The target is a dinitrogenase iron-molybdenum cofactor biosynthesis domain-containing protein.

Target sequence: MKIAVSATGQNKESILDRRFGRCDYFLIFDTENGEVKAIGNNGVLSGGGAGIAAASQVIEENAEAIITGNLGPNAFELIEKAGIKSYSCVELPAFKAVEMLKENQLTEINTSGNAHNGMK

Starting antibody Fv, numbered sequentially along each chain: VH: EVQLVQSGAEVKKPGASVKVSCKASGYTVASRAMHWVRQAPGQGLEWIGGIPLFIDKIFYRRKFQGRVTMTADTSTSTVYMELSSLRSEDTAVYYCARKGEGDIAFDYWGQGTLVTVSS VL: DVQVTQSPSSLSASVGDRVTITCRSSESLLDEPGFNMLSWYLHKPGKAPQLLIYEASDRASGVPDRFSGSGSGTDFTLTISSLQPEDFATYYCQQMYYTPLTFGQGTKVEIK

A model of the two together, with the target as the first chain:
């Protein structure tokens, strides 16, 4: 299973970035072989529409699940249409977020969210 | 400790080129974006462009497109901005500025490089 | 290009005064997840700009709590609750939602 995590850095220990479209990296965890691939977010400076660009990039990596914090309505719609489930997580090391998903400890993002000024 | 140290002041004639360096220390330069901002005398701050070193894409402000080239040498942790076909209105202090992690904006700046274009 | 316009262009104040500076954007800076892509900088002659506020209201590391940011969408405010001698400078807002990134024209805060 390939799981994409929005992250602040390129290592599996890098902290999850709660901003899906504005993270510097996506970390692609393959739970079948234990490999982790880091990709830079091509849309990081794209202005409006960064969430759609990020979603398209993650879909092209064949992610089957996404772990992030916040997901805009247009990105959510694209991810949902691709059959990919998305999950919300607090800031912690990306590999721990993947462990929490495997243990069913993350909340699924079921609707496009409005602005959230939660804990950073 | 993060530091950005720029090359020294330059005096150029119209039509010449200038290449300003920005040497980074205290973080992995390849993991962040570097931006260039200038301030002409009596003017505000003007964004020139940015180079996110973690992707193969460089962003230039349209008015500089064709005259500006941003490059990096990750082995020396140095980012460069070259501006060609200089005009007197290019006289300014040029800054490199690091984009911070996540939603943090420009958290560290170089000391600035004065470029003077005069005949 | 998205313009951000500051008001006032300059002001005179005394140590201890409360100062407010506004920044208005020609387009909304609220992104789809709901983060405001606006920052504030302090700039003194001969020195590099210093980040004060990002995401409209979050203080950068080491910035004193007398600095606060507020607003959303198109209208933003920087407040200095009690002006100190080191706060006499030019202040810039900056949007980071649209390329090209743009700065306000600046607000010069001078000692009365």
């Amino acid at each position: 299973m390939k799981i994409a995590v929005s992250a602040t850095g390129q290592n599996k220990e890098s902290i999850l970035d709660r901003r899906f479209g504005r993270c510097d990296y996506f970390l692609i965890f393959d739970t079948e072989n234990g490999e982790v691939k880091a990709i830079g977010n091509n849309g990081v400076l794209s202005g409006g529409g960064a969430g759609i660009a990020a979603a398209s990039q993650v879909i092209e990596e064949n992610a089957e699940a996404i772990i992030t914090g916040n997901l805009g309505p247009n990105a959510f719609e694209l991810i949902e249409k691709a059959g990919i489930k998305s999950y919300s997580c607090v800031e912690l090391p990306a590999f721990k977020a993947v462990e929490m998903l495997k243990e069913n400890q993350l909340t699924e993002i079921n609707t496009s969210g409005n602005a959230h000024n939660g804990m950073k | 400790e993060v530091q950005l140290v720029q090359s020294g002041a330059e005096v150029k004639k119209p039509g010449a080129s200038v290449k300003v360096s920005c040497k980074a220390s205290g973080y992995t330069v390849a993991s962040r974006a570097m931006h260039w901002v200038r301030q002409a005398p009596g003017q505000g701050l003007e964004w020139i462009g940015g180079i996110p070193l973690f992707i193969d894409k460089i962003f230039y402000r349209r008015k500089f497109q064709g005259r500006v080239t941003m490059t990096a040498d990750t082995s020396t942790s140095t980012v460069y901005m070259e501006l060609s076909s200089l005009r007197s209105e290019d006289t300014a202090v040029y800054y490199c500025a690091r984009k911070g992690e996540g939603d943090i904006a420009f958290d560290y700046w170089g000391q600035g490089t004065l470029v003077t274009v005069s005949s | 290009d998205v313009q951000v316009t500051q008001s006032p262009s300059s002001l005179s104040a005394s140590v201890g005064d409360r100062v407010t500076i506004t920044c208005r954007s020609s387009e909304s800076l609220l992104d789809e997840p709901g983060f405001n892509m606006l920052s504030w900088y302090l700039h003194k002659p001969g020195k590099a700009p210093q980040l004060l506020i990002y995401e409209a209201s979050d203080r950068a590391s080491g910035v004193p709590d007398r600095f606060s940011g507020s607003g959303s969408g198109t209208d933003f405010t920087l407040t200095i609750s009690s002006l100190q001698p080191e706060d006499f400078a030019t202040y810039y807002c900056q949007q980071m939602y649209y390329t090209p990134l743009t700065f306000g024209q600046g607000t010069k805060v001078e000692i009365k």

Every structure and every effect on binding described here is a computational prediction, with no measurement behind it.

What happens when the heavy chain goes from F to N at position 54, in CDR-H2?

Result: Predicted affinity falls sharply. The phenylalanine ring rests against target D24, Y25 and V44, whereas the asparagine design cannot be placed reliably on the target. A small polar amide probably makes a poor substitute for that broad nonpolar surface. The starting antibody remains the working design.

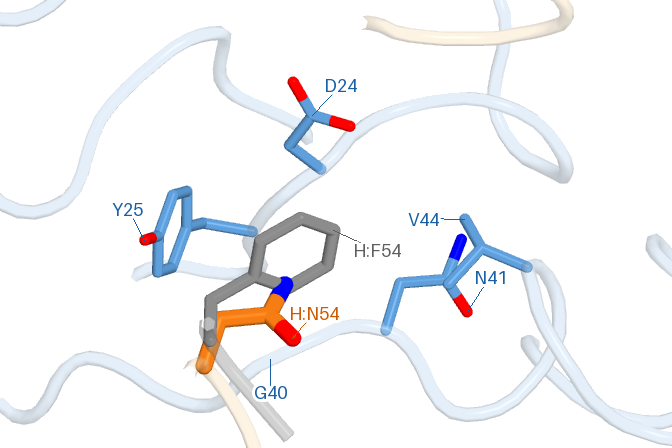
Heavy-chain F to N at position 54, with the old side chain in gray, the new one in orange, and target residues including D24, Y25 and V44 in blue. Here and below, any dashes link polar atoms that lie close in one sampled model; some don't hold up in repeat predictions, and the text doesn't count them.

How about K to S at position 57, in the same heavy-chain loop?

Result: This design is less likely to bind, by the model. Lysine only grazes target N42, and the serine design's binding geometry is uncertain, so the contacts do little to explain the loss. Lysine stays.

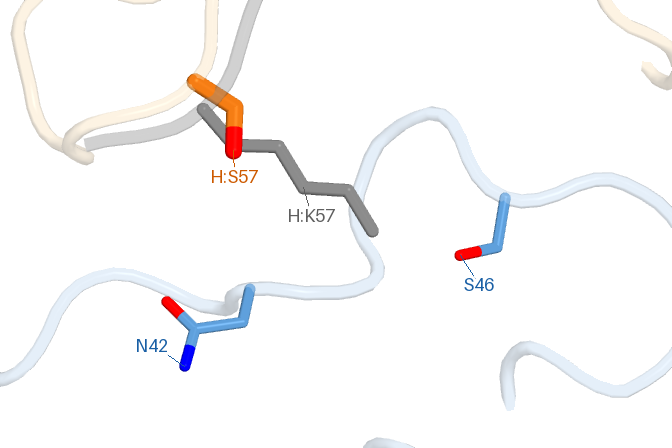
Heavy-chain K to S at position 57, with target N42 and S46.

What does I to H at position 55 do in heavy-chain CDR-H2?

Result: Predicted affinity is much lower. Isoleucine sits against target G40 and N42, and with histidine no dependable arrangement emerges. The flat, polar ring may fit this spot less well than a branched hydrocarbon. The mutation is dropped.

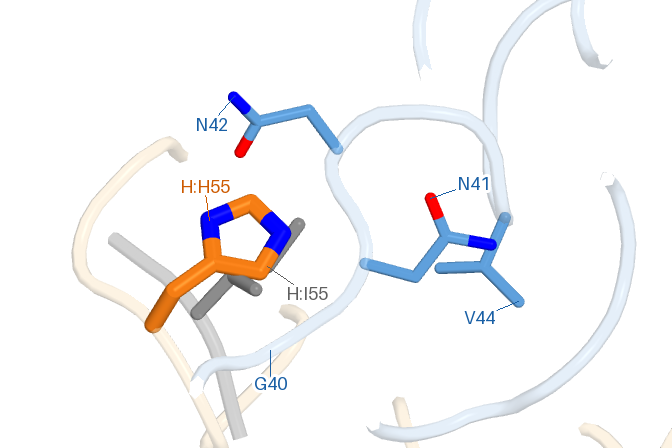
Heavy-chain I to H at position 55, with target G40, N41, N42 and V44.

On the light chain, what comes of P to Y at position 33, in CDR-L1?

Result: Predicted affinity is about the same. Proline skims the target around N70 and G72, while tyrosine lies against target R19, R22 and N70 and hydrogen-bonds to the G21 backbone. Light-chain D31 and E32 also gain salt bridges to target R22. However, heavy-chain H35, I55 and D103 lose their respective contacts with target L45, N42 and R19, so gains and losses may cancel. The working design keeps proline.

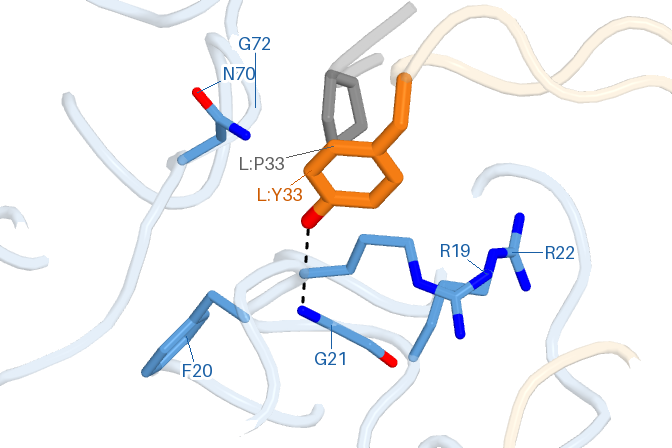
Light-chain P to Y at position 33, with target R19, G21, R22 and N70.

What if light-chain CDR-L1 takes F to G at position 35?

Result: By the model, this design is far less likely to bind. Phenylalanine leans on target R19 and N70. Glycine removes that side chain and can loosen a loop, and either could matter, though the new complex is too uncertain to tell. The ring stays.

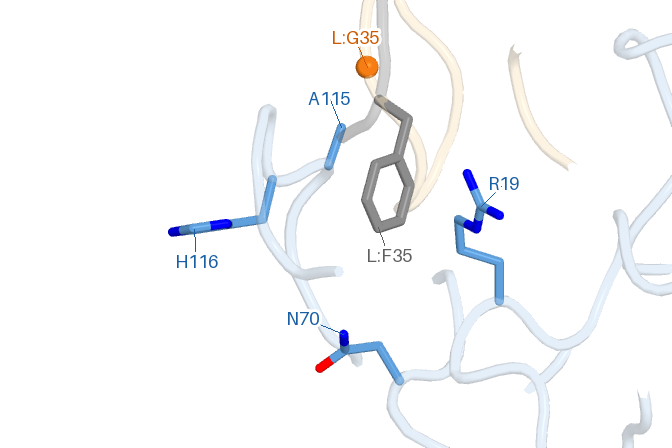
Light-chain F to G at position 35, with target R19, N70, A115 and H116.

And F to E at position 35 of the light chain?

Result: Predicted affinity falls. Glutamate could in principle pair with target R19, but the model offers no trustworthy structure to support that. A negative charge apparently does not replace the ring's contact with target R19 and N70. The working design is unchanged.

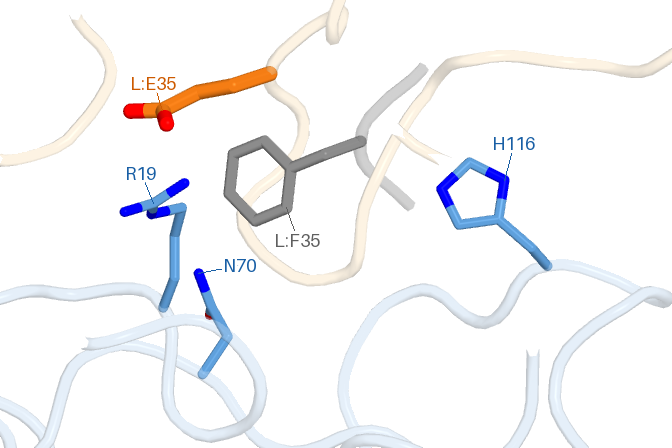
Light-chain F to E at position 35, with target R19, N70 and H116.

How does Y to D at position 98 fare, in light-chain CDR-L3?

Result: Predicted affinity rises. Tyrosine makes only faint contact with target G47 and G48, while aspartate settles against G47 and hydrogen-bonds to its backbone. Glycine-rich loops leave their backbone accessible, which plausibly suits a short hydrogen-bond acceptor.

Elsewhere, heavy-chain K57 and G102 gain hydrogen bonds to target N42 and R19, respectively, although heavy-chain K99 brings its positive charge close to that arginine. Light-chain D31 loses its salt bridge to target R19, and target L45 loses contact with heavy-chain H35 and a hydrogen bond to light-chain T99. This becomes the working design.

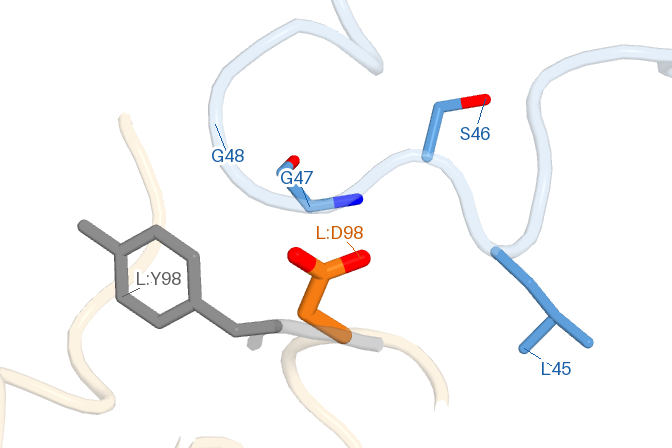
Light-chain Y to D at position 98, with target L45, S46, G47 and G48.

What is the effect of P to E at position 33, in light-chain CDR-L1?

Result: The design is more likely to bind, by the model. In the working design, proline rests on target N70 alone. Glutamate extends along target R19, F20, N70 and L71 and hydrogen-bonds to the backbones of F20 and G21. Light-chain F35 also reaches target R18, and the heavy-chain S31 backbone bonds to target Y25, while light-chain Y97 slips off target G48.

A carboxylate can accept hydrogen bonds from neighboring backbone amides, which may set it apart from tyrosine, although tyrosine was tested in an earlier background. The mutation is carried forward.

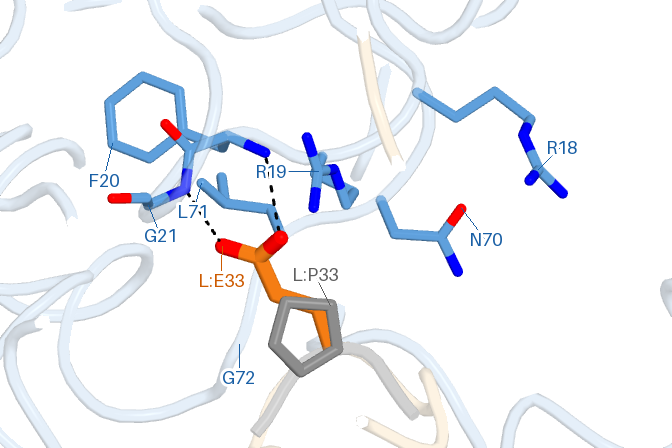
Light-chain P to E at position 33, with target R19, F20, G21, N70 and L71.

With that in place, what does light-chain F to L at position 35 do?

Result: Predicted affinity is lower. Phenylalanine now spans target R18, R19, N70 and H116, and leucine retains only R19. The bond from heavy-chain S31 to target Y25 goes too, though light-chain E32 gains one to the target A75 backbone. Being hydrophobic seems insufficient without the breadth of a ring, and leucine is set aside.

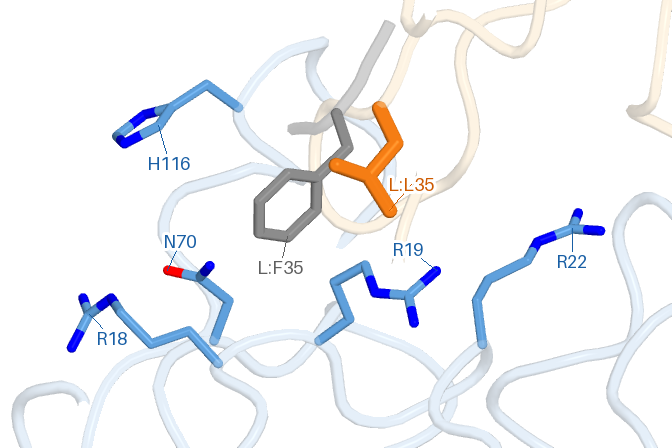
Light-chain F to L at position 35, with target R18, R19, N70 and H116.

What about D to N at position 31, also in light-chain CDR-L1?

Result: Predicted affinity falls steeply. Aspartate forms a salt bridge with target R22, whereas asparagine merely brushes target R22, G47 and A115. Heavy-chain K57 and E101 lose hydrogen bonds as well, and a new salt bridge from light-chain E55 to target R19 does not make up the difference. Since the two side chains are nearly the same shape, the missing charge is the likely cause. Aspartate stays.

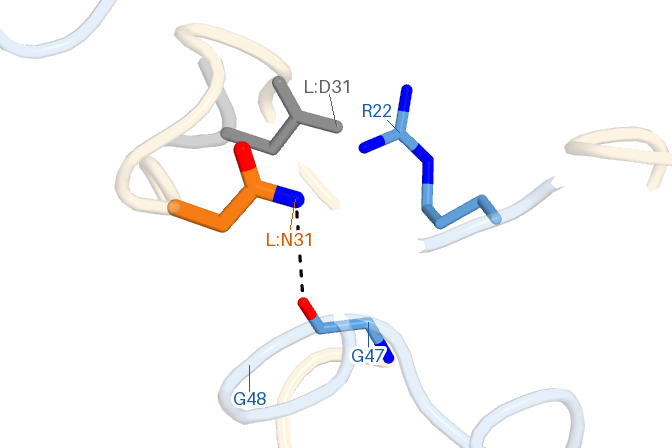
Light-chain D to N at position 31, with target R22, G47 and G48.

How does light-chain F to E at position 35 behave in the current working design?

Result: The model makes it less likely to bind. The ring's contacts with target R18, R19, N70 and H116 dwindle to a light touch on N70, and glutamate forms no salt bridge with either arginine. Heavy-chain S31 and I55 also lose contacts. As before, the site appears to prefer an aromatic face, and phenylalanine is kept.

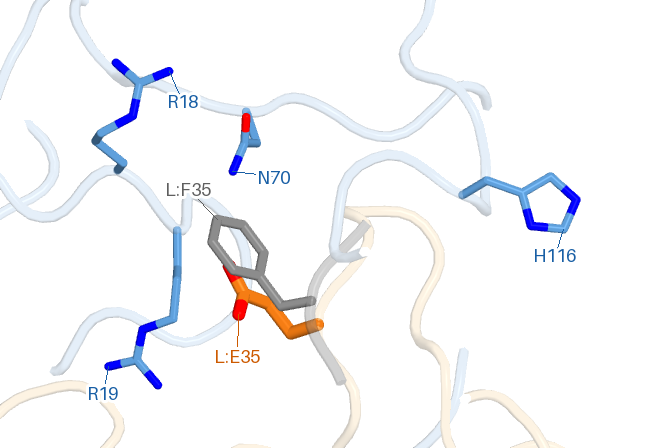
Light-chain F to E at position 35, with target R18, R19, N70 and H116.

What follows from F to W at position 59, in heavy-chain CDR-H2?

Result: Predicted affinity hardly moves. Both residues cover target L45, and the larger tryptophan reaches target V44 too. But heavy-chain F54 loses its own contact with that valine, so one ring may simply be taking over from another. Light-chain E32 adds a hydrogen bond to the target A75 backbone with no evident net benefit. The mutation is not retained.

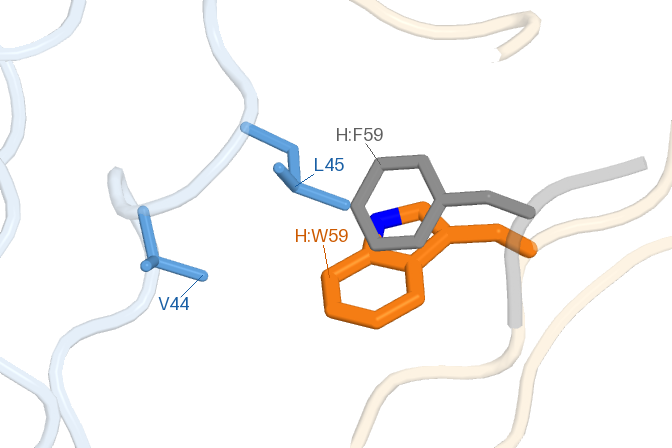
Heavy-chain F to W at position 59, with target V44 and L45.

In light-chain CDR-L2, what does S to T at position 57 bring?

Result: Predicted affinity is essentially unchanged. Serine has only marginal contact with target K120, and threonine has no consistent partner. A conservative swap at the rim presumably has little to gain or lose. Serine remains.

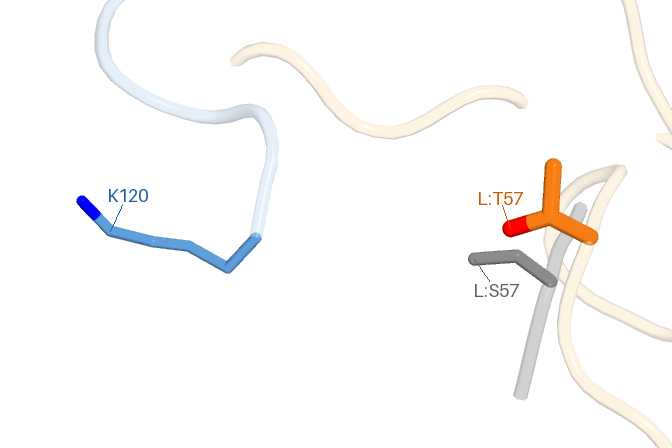
Light-chain S to T at position 57, with target K120.

What happens with D to F at position 103, in heavy-chain CDR-H3?

Result: Predicted affinity is higher. Aspartate makes a salt bridge with target R18 and lies against R19, while phenylalanine only grazes R19, so the local contacts do not explain the gain.

The benefit may come from rearrangement nearby. Heavy-chain K99 leaves the like-charged target R19 and pairs with target D24. Heavy-chain R32 also forms a salt bridge to target D24 and hydrogen-bonds to the T8 backbone, as heavy-chain E101 lets go of that threonine. The mutation joins the working design.

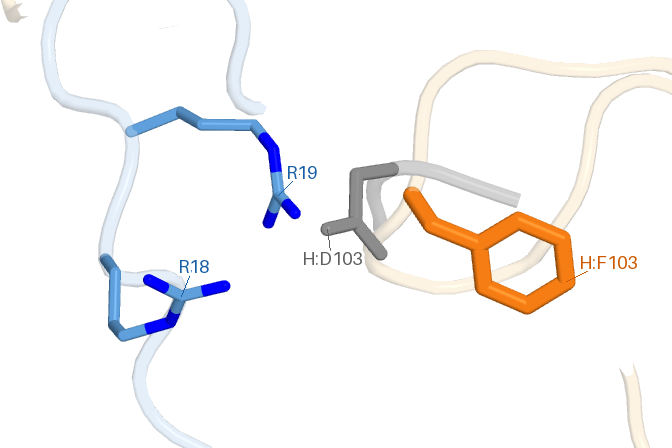
Heavy-chain D to F at position 103, with target R18 and R19.

How does the design respond to E to K at position 32, in light-chain CDR-L1?

Result: Its predicted affinity falls. Glutamate lies along target G72, P73 and N74, hydrogen-bonding to both the backbone and side chain of N74. Lysine keeps only glancing contact. A target helix begins here, and the exposed amides at a helix start generally favor a negative charge, which may explain the preference. Glutamate stays.

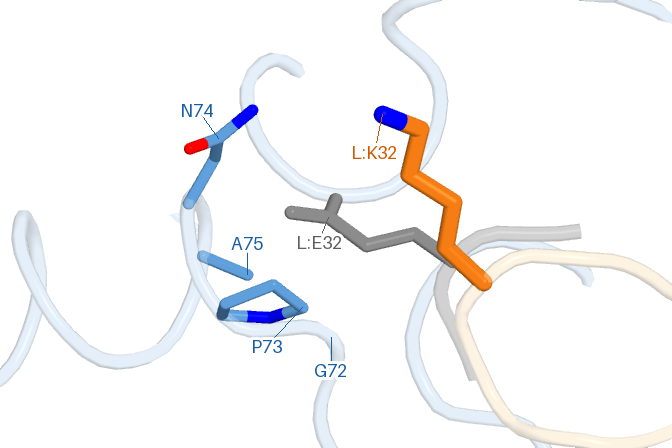
Light-chain E to K at position 32, with target G72, P73, N74 and A75.

What about E to W at position 55, in light-chain CDR-L2?

Result: This design is much less likely to bind, by the model. Glutamate forms a salt bridge with target R19, and tryptophan rests against that arginine without balancing its charge. Heavy-chain I104 loses contact with target R19, light-chain F35 with target R18, and heavy-chain R32 with the target T8 backbone. Lost charge and added bulk probably both contribute, despite some new contacts elsewhere. The mutation is dropped.

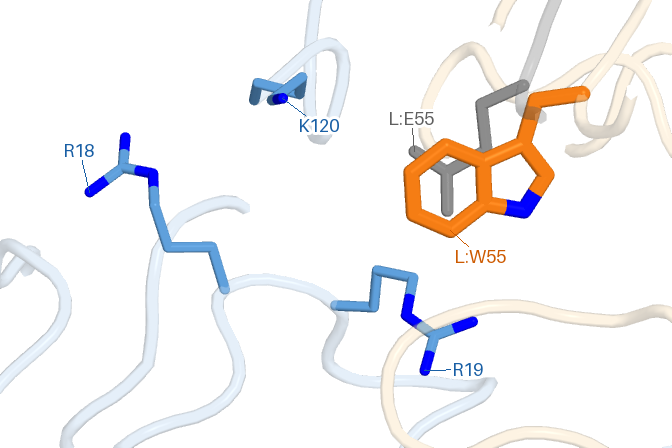
Light-chain E to W at position 55, with target R18, R19 and K120.

What does F to I at position 54 do in heavy-chain CDR-H2?

Result: Predicted affinity is lower. Isoleucine keeps phenylalanine's contacts with target D24 and Y25 but misses V44, and heavy-chain K57 loses its bond to the target N42 backbone. Light-chain E32 and Y97 gain hydrogen bonds without closing the gap. Together with the asparagine design, this suggests that both nonpolar character and the ring's reach matter. Phenylalanine stays.

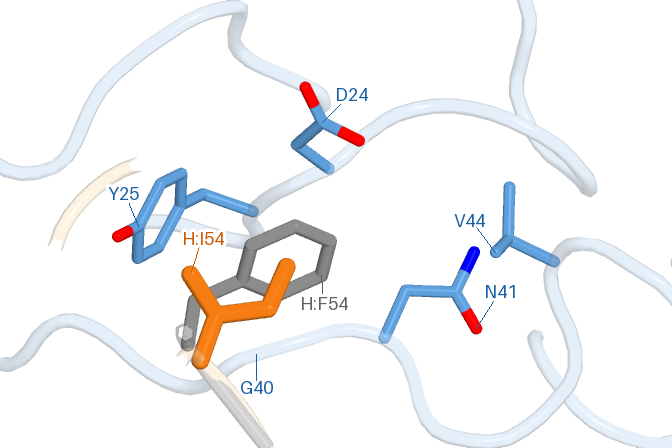
Heavy-chain F to I at position 54, with target D24, Y25 and V44.

The best design overall combines light-chain Y to D at position 98, light-chain P to E at position 33 and heavy-chain D to F at position 103. Its predicted affinity is far higher than the starting antibody's, and its interface is modelled with confidence.

Final sequence: VH: EVQLVQSGAEVKKPGASVKVSCKASGYTVASRAMHWVRQAPGQGLEWIGGIPLFIDKIFYRRKFQGRVTMTADTSTSTVYMELSSLRSEDTAVYYCARKGEGFIAFDYWGQGTLVTVSS VL: DVQVTQSPSSLSASVGDRVTITCRSSESLLDEEGFNMLSWYLHKPGKAPQLLIYEASDRASGVPDRFSGSGSGTDFTLTISSLQPEDFATYYCQQMYDTPLTFGQGTKVEIK

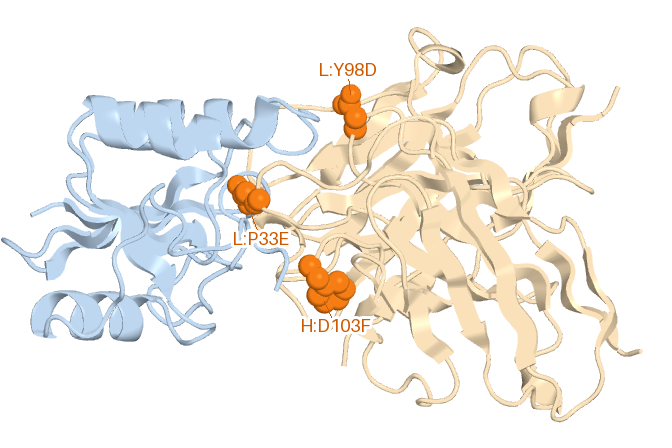
The whole final complex, with the target in pale blue, the antibody in pale orange and the side chains that differ from the start as orange spheres.

Against this target, the predictions favor acidic side chains at specific light-chain sites. Light-chain D31 and E55 pair with target R22 and R19, respectively. Others face accessible backbone: light-chain E33 at target F20 and G21, light-chain E32 at target N74, and light-chain D98 against target G47.

They also favor well-fitted nonpolar surfaces. That means an aromatic ring at light-chain position 35 against target R18, R19 and N70, another at heavy-chain position 54 across target D24, Y25 and V44, and isoleucine at heavy-chain position 55 beside target G40 and N42. Heavy-chain position 59 can cover target L45 with either F or W, and heavy-chain position 57 does better with lysine, which reaches the target N42 backbone, than with serine.

By the model, the things to avoid are neutralizing the light-chain acids at positions 31 and 55, reversing the charge of light-chain E32, shrinking light-chain F35 or heavy-chain F54, and putting a polar ring in place of heavy-chain I55. Nor does every site near a target arginine call for an acid: phenylalanine gives higher predicted affinity than glutamate at light-chain position 35 and than aspartate at heavy-chain position 103, the latter perhaps by letting heavy-chain R32 and K99 pair with target D24.